Client: Which surface of BolA-like protein 3, from an unclassified Panagrolaimus, does this nanobody cover?

The target: MLSLIHKSLFQIRQCSTKALSEDEKAIAKKLLEKFPNAKHINAEDISGGCGTMYRIQIETPEFSGKLKVQQHKMVTDCLQDDIKKWHGLVIETVNPKP

The starting nanobody: QVQLQESGGGLVQAGGSLRLSCTASGRTFSTLTMGWFRQAPGKDREFVAAILWDGRILDNAGSVKGRFTISRDNAKNTVYLQMNSLKPEDTAVYYCAASRVIVRYRPEYYNYWGQGTQVTVSS

Computed backbone of the complex, before any changes:
Amino acid sequence: MLSLIHKSLFQIRQCSTKALSEDEKAIAKKLLEKFPNAKHINAEDISGGCGTMYRIQIETPEFSGKLKVQQHKMVTDCLQDDIKKWHGLVIETVNPKP
Amino acid sequence: QVQLQESGGGLVQAGGSLRLSCTASGRTFSTLTMGWFRQAPGKDREFVAAILWDGRILDNAGSVKGRFTISRDNAKNTVYLQMNSLKPEDTAVYYCAASRVIVRYRPEYYNYWGQGTQVTVSS
Repeated sequence: MLSLIHKSLFQIRQCSTKALSEDEKAIAKKLLEKFPNAKHINAEDISGGCGTMYRIQIETPEFSGKLKVQQHKMVTDCLQDDIKKWHGLVIETVNPKP
Repeated sequence: QVQLQESGGGLVQAGGSLRLSCTASGRTFSTLTMGWFRQAPGKDREFVAAILWDGRILDNAGSVKGRFTISRDNAKNTVYLQMNSLKPEDTAVYYCAASRVIVRYRPEYYNYWGQGTQVTVSS
């Protein structure tokens, strides 16, 4: 019980304390609409608030049985119009855990 | 950061109803995914329900589907769990949890946890 709480506290110290922006929430919701069974989605503006560089983290069963490049393509296809406006993108896809 | 406080637990007869509340401190509640978990003595923590910051229900555990309803009121920084048709097996400590990301049931993605409130369902 306490180990999960301790991990969360350590993650908090390493994670951004900034509330999600409206843009970050919009990107995360777009991913959720495309991947409604996603177990976890995070969209983070890593451009210091300029909205031009994003880190995307997503774990979804739709990635099962696919290569990393295929998983990344599924994400970039979903966000293709948004990516046109960005200077950079970091994609971290996670295979579903058993 | 975010501090969570549950309330509304207690003793209830089987077939009865109970509403849990969880109030969040801070100004970020409207950006958080909220979830309810429970833990019976000697058992692993079990996911109950999750709700996105805009009110979309993300998931309900199969064991409580149709009986428990998660909801939220962002103006009051509060998430609720309405528990109907309670059974003795619902007896547990109920925990409110919050995440800065979209997450359904994986506890490792919930960043903040309350202290828990006891729910006891007698036969």

Consultant: A helix and the strand beside it. CDR2 rests against the helix around target K25, K29 and L32, while CDR3 runs along target K39 to N42 and reaches E59 and K97. Numbering is sequential along each chain, not an antibody scheme. All structures and binding outcomes here come from computation rather than experiment.

Client: The first round is R56K, in CDR2. What does the arginine touch?

Consultant: It lies against target L32, close to the like charge of target K29. The variant scores about level with the parent, the best design so far, and is not kept. Lysine holds the L32 contact and is no longer close to K29, with no evident benefit.

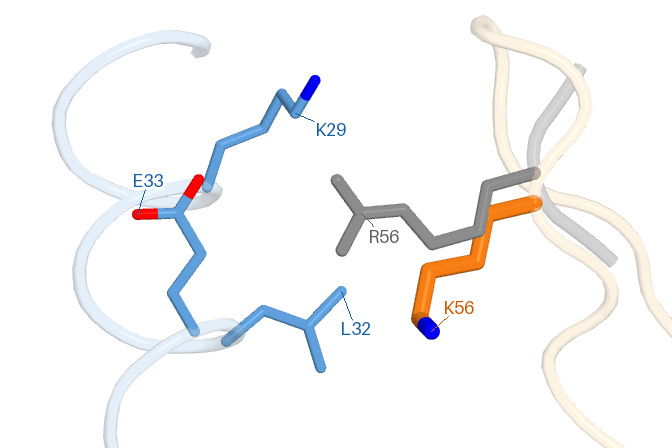
R56K near target K29, L32 and E33, with the old side chain gray, the new one orange and target residues blue. The close-ups each come from a single predicted structure, whose polar contacts are dashed; the discussion ignores those that don't recur across predictions.

Client: And I102Y, in CDR3?

Consultant: I102 nestles against target A28, L32 and I41, and its backbone hydrogen-bonds to that of I41. Tyrosine makes a poorer predicted binder. No reliable pose emerges, but the ring may be too bulky for this hydrophobic patch.

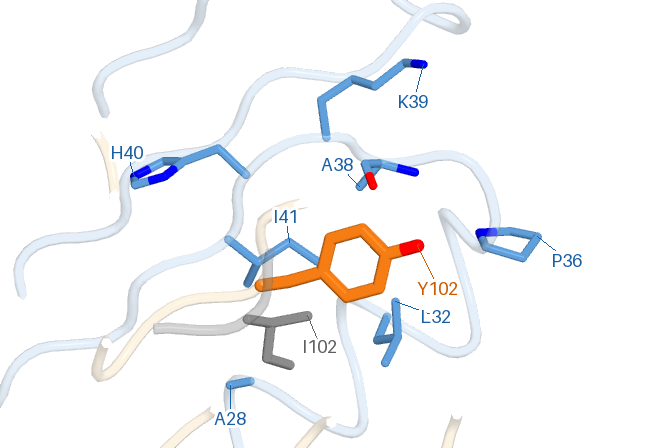
I102Y with target A28, L32 and I41 among the surrounding residues.

Client: What about Y105F, further along that loop?

Consultant: Y105 leans on target K39. The predicted binding is essentially unchanged, so the parent stays. Phenylalanine leans there too, suggesting the hydroxyl adds little, though binder W53 loses touch with target L20.

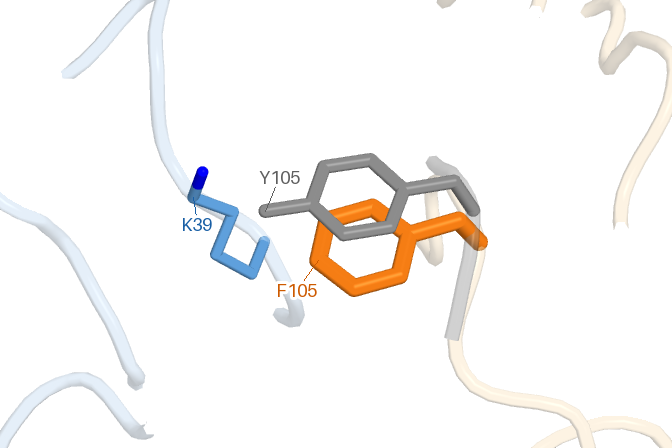
Y105F beside target K39.

Client: Suppose that tyrosine against target K39 is replaced through Y105D.

Consultant: This scores far above the parent and takes its place. The aspartate only grazes K39, and binder R106 stops packing against target E59, so the contacts alone don't explain the gain. A negative charge probably suits the neighboring lysine better than a neutral ring does.

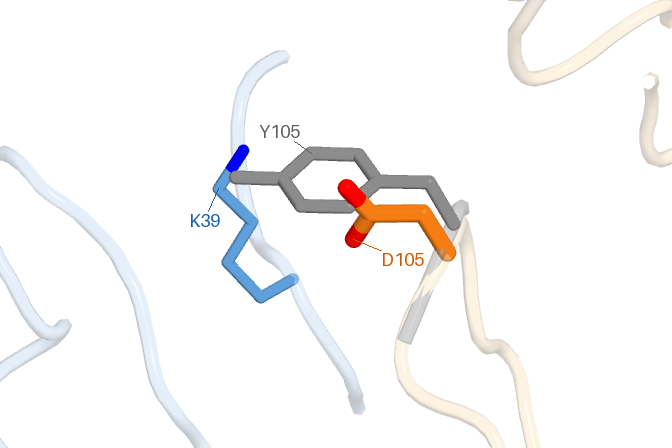
Y105D beside target K39.

Client: How does I102A fare?

Consultant: It trims the side chain lying against target A28, L32 and I41, and the result is a much poorer predicted binder. There is no dependable pose; a methyl group presumably leaves the patch underfilled.

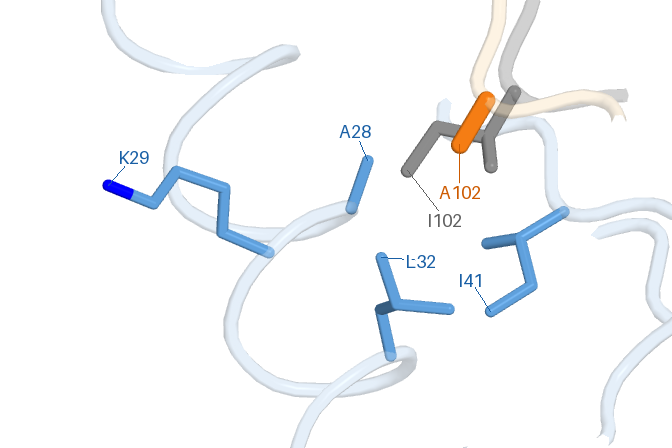
I102A with target A28, K29, L32 and I41.

Client: Next is R100L, in CDR3.

Consultant: R100 only brushes target K18, A19 and L20. Leucine scores below the parent and finds no lasting contact with the target. Arginine's reach or charge may matter, though such faint contacts leave the reason open.

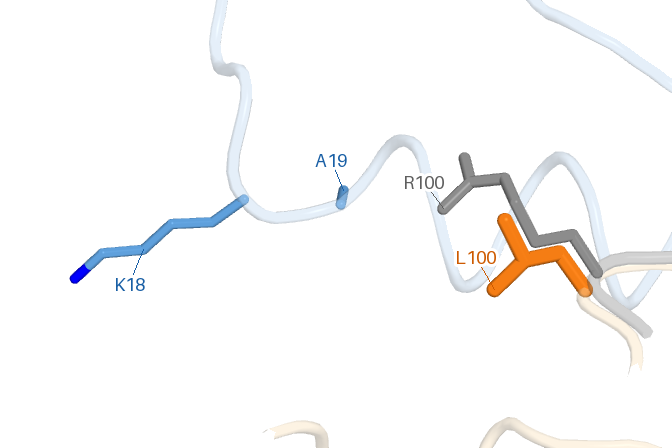
R100L near target K18 and A19.

Client: What happens with R104H, in the same loop?

Consultant: R104 hydrogen-bonds to the backbone of target P36 and A38, and meets target K39 through packing and a backbone-to-backbone bond. With histidine, the design is a poorer predicted binder. Both K39 contacts survive, but the bonds to P36 and A38 go, probably because histidine cannot reach their carbonyls.

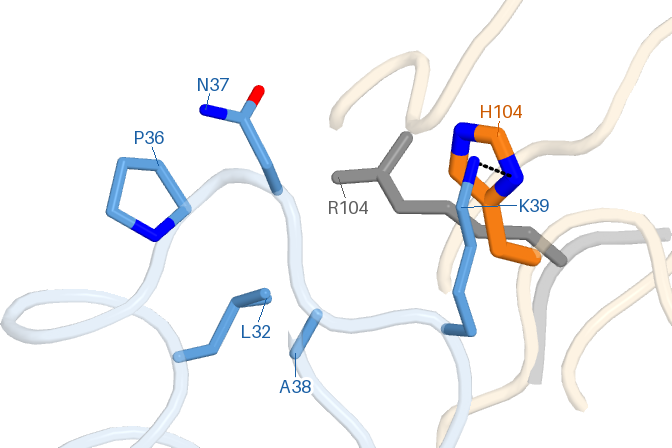
R104H with target L32 and P36 to K39.

Client: And R104Y?

Consultant: Starting from the same arginine, with its bonds to target P36, A38 and K39, this scores far below the parent. No trustworthy pose is found. A stiff ring with one hydroxyl seems a poor substitute for a flexible chain tipped with several hydrogen-bond donors.

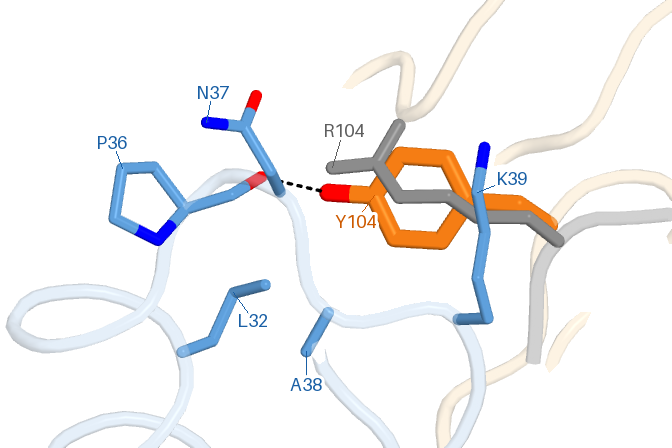
R104Y with target L32 and P36 to K39.

Client: Over in CDR1, what does T31L do?

Consultant: T31 makes only glancing contact with target A19, L20 and K25. Leucine gives a better predicted binder, which becomes the parent, with Y105D carried along. It settles against target S21, so the longer nonpolar side chain likely closes a gap at the edge of the interface.

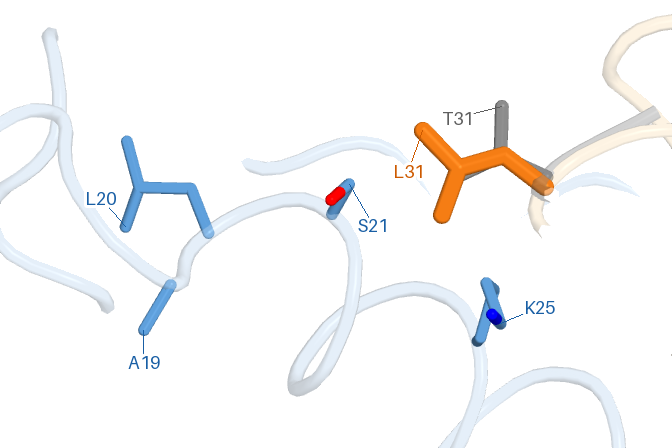
T31L with target A19, L20, S21 and K25.

Client: Back in CDR3, how about V103D?

Consultant: V103 hardly meets target K39. The replacement scores well below the parent, by a large margin. Aspartate gains a hydrogen bond to target H40, but binder R104 loses its bonds to target P36 and A38. The new bond may pull the loop out of a more valuable arrangement.

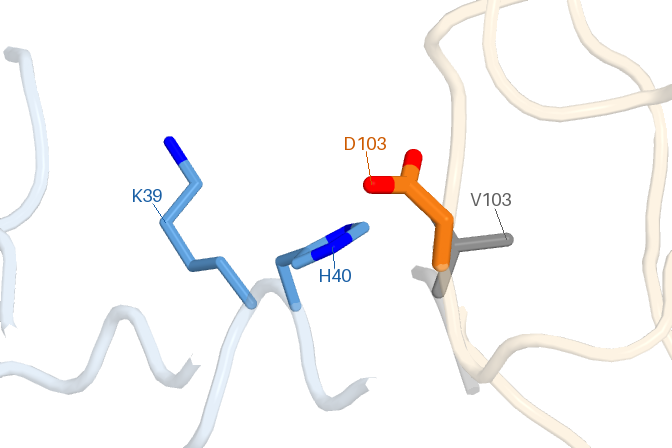
V103D beside target K39 and H40.

Client: What of L58Y, in CDR2?

Consultant: L58 just skims target L32. Tyrosine makes a far poorer predicted binder, without a convincing pose. That slight original contact doesn't explain the drop, although the ring might crowd the helix or disturb CDR2.

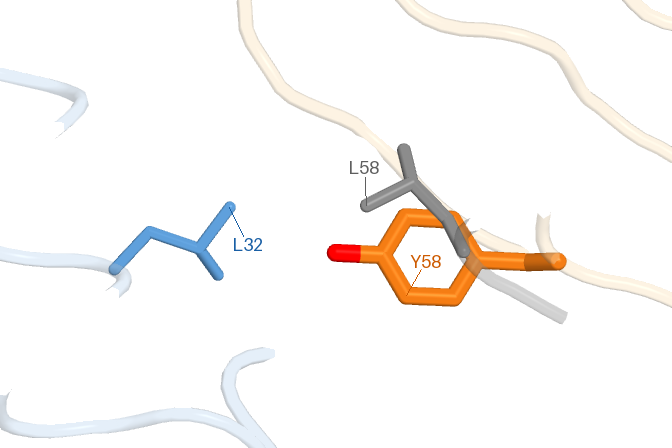
L58Y near target L32.

Client: Then R104S?

Consultant: Here the arginine bonds to the backbone of target P36, A38 and K39. Serine scores far below the parent, and its pose is uncertain. It is presumably too short to bridge to P36 and A38, consistent with histidine and tyrosine also failing to match arginine.

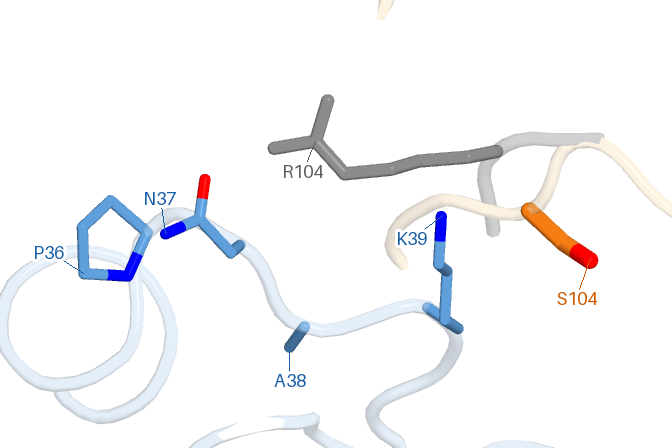
R104S, laid onto the earlier design's pose, with target P36 to K39.

Client: Where does I102L land?

Consultant: The isoleucine contacts target A28, L32 and I41, and its isomer is a much poorer predicted binder. Leucine retains L32, I41 and the backbone bond but loses A28. Elsewhere, binder W53 picks up A28, while binder R106 packs against target K97 and binder E108 forms a salt bridge to it, without making up the loss. Taken with alanine and tyrosine, this suggests the patch selects for shape as well as hydrophobicity.

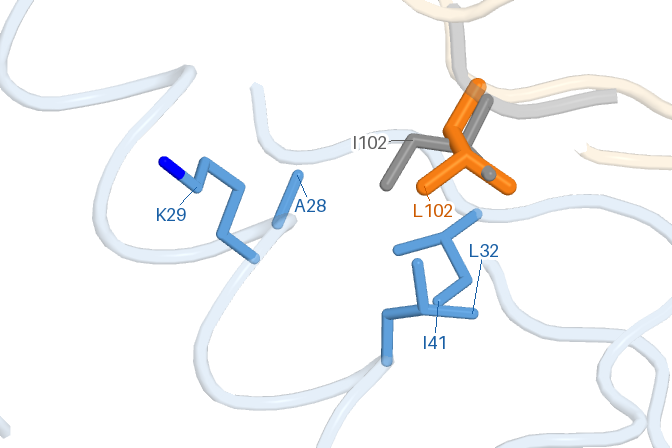
I102L with target A28, K29, L32 and I41.

Client: And Y109F, late in CDR3?

Consultant: Y109 rests on target H40. Removing its hydroxyl yields a design that scores below the parent. The ring stays on H40, but binder V101 loses its own contact there, so the hydroxyl may help position the loop.

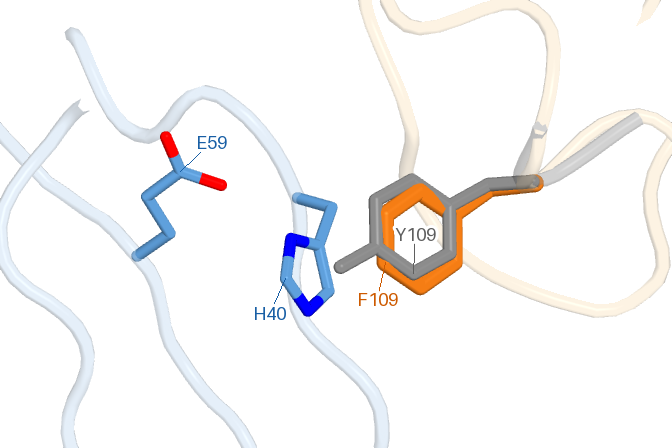
Y109F with target H40 and E59.

Client: What does V101N bring?

Consultant: V101, in CDR3, sits against target H40 and N42. Asparagine makes a far better predicted binder and is adopted into the parent. It preserves both contacts and adds a hydrogen bond to H40, so a small amide probably suits this polar strand face. Binder E108 also gains a salt bridge to target K97, and binder R106 packs against that lysine despite their like charges. Similar K97 contacts arise with I102L, so they seem insufficient by themselves.

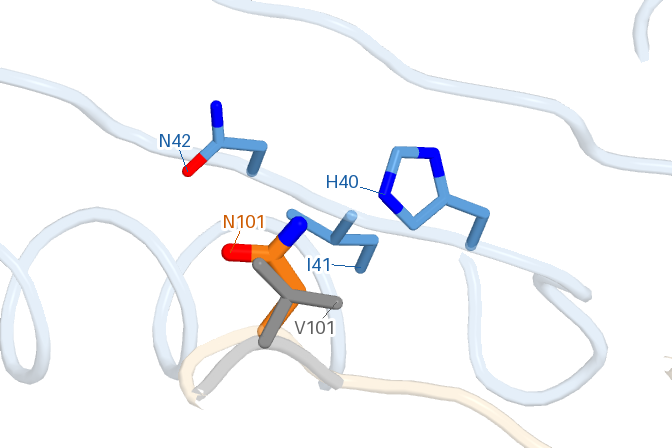
V101N with target H40, I41 and N42.

Client: How about N111D, also in CDR3?

Consultant: N111 has no persistent contact with the target. The variant scores about even with the parent and is left aside. Aspartate makes no steady contact either, and a new salt bridge between binder R56 and target E33 brings no clear advantage.

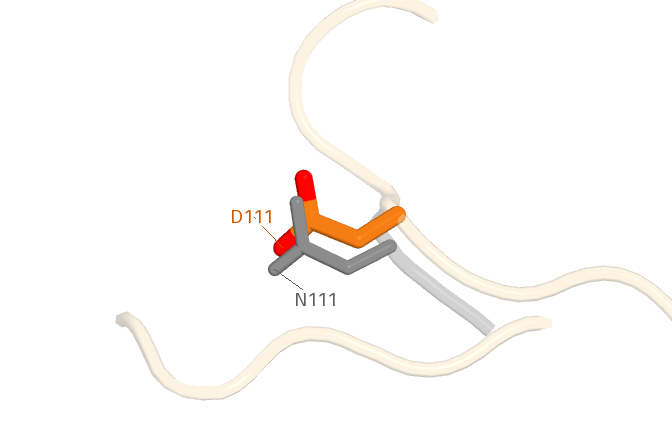
N111D, with no target residue close enough to be drawn.

Client: Which design comes out best overall?

Consultant: T31L+V101N+Y105D, which scores far above the start and has a confidently predicted interface. In that model, binder D105 forms a salt bridge with target K39, R100 pairs with target E24, and Y109 hydrogen-bonds to target E59.

Its sequence: QVQLQESGGGLVQAGGSLRLSCTASGRTFSLLTMGWFRQAPGKDREFVAAILWDGRILDNAGSVKGRFTISRDNAKNTVYLQMNSLKPEDTAVYYCAASRNIVRDRPEYYNYWGQGTQVTVSS

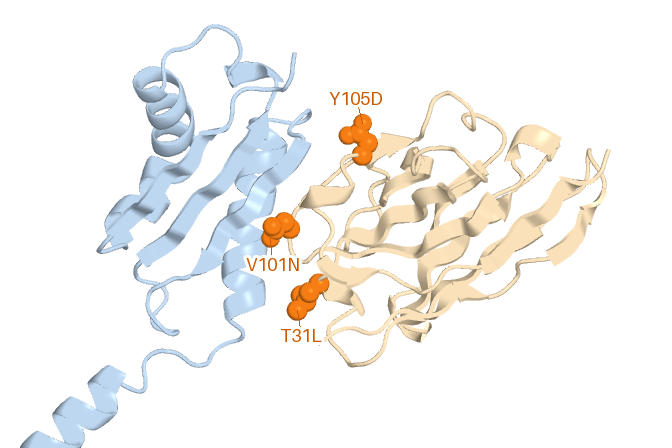
The final complex, with the target pale blue, the binder pale orange and the side chains that differ from the start as orange spheres.

Client: So what does this target want from a binder?

Consultant: The predictions favor a closely fitted CDR3: isoleucine at 102 against target A28, L32 and I41, and arginine at 104 reaching the backbone of target P36 and A38. Around those, they favor an amide at 101 for target H40, an acid at 105 near target K39, tyrosine at 109 and arginine at 100. In CDR1, leucine at 31 covers target S21 and K25. Binder W53, D54, R106 and E108 also contact the target, but no round tests them.

The predictions argue against reshaping binder 102 or 104, putting aspartate at 103 or tyrosine at 58, and dropping the hydroxyl at 109. They favor a new contact mainly when the fit at 102 and the bonds from 104 stay intact.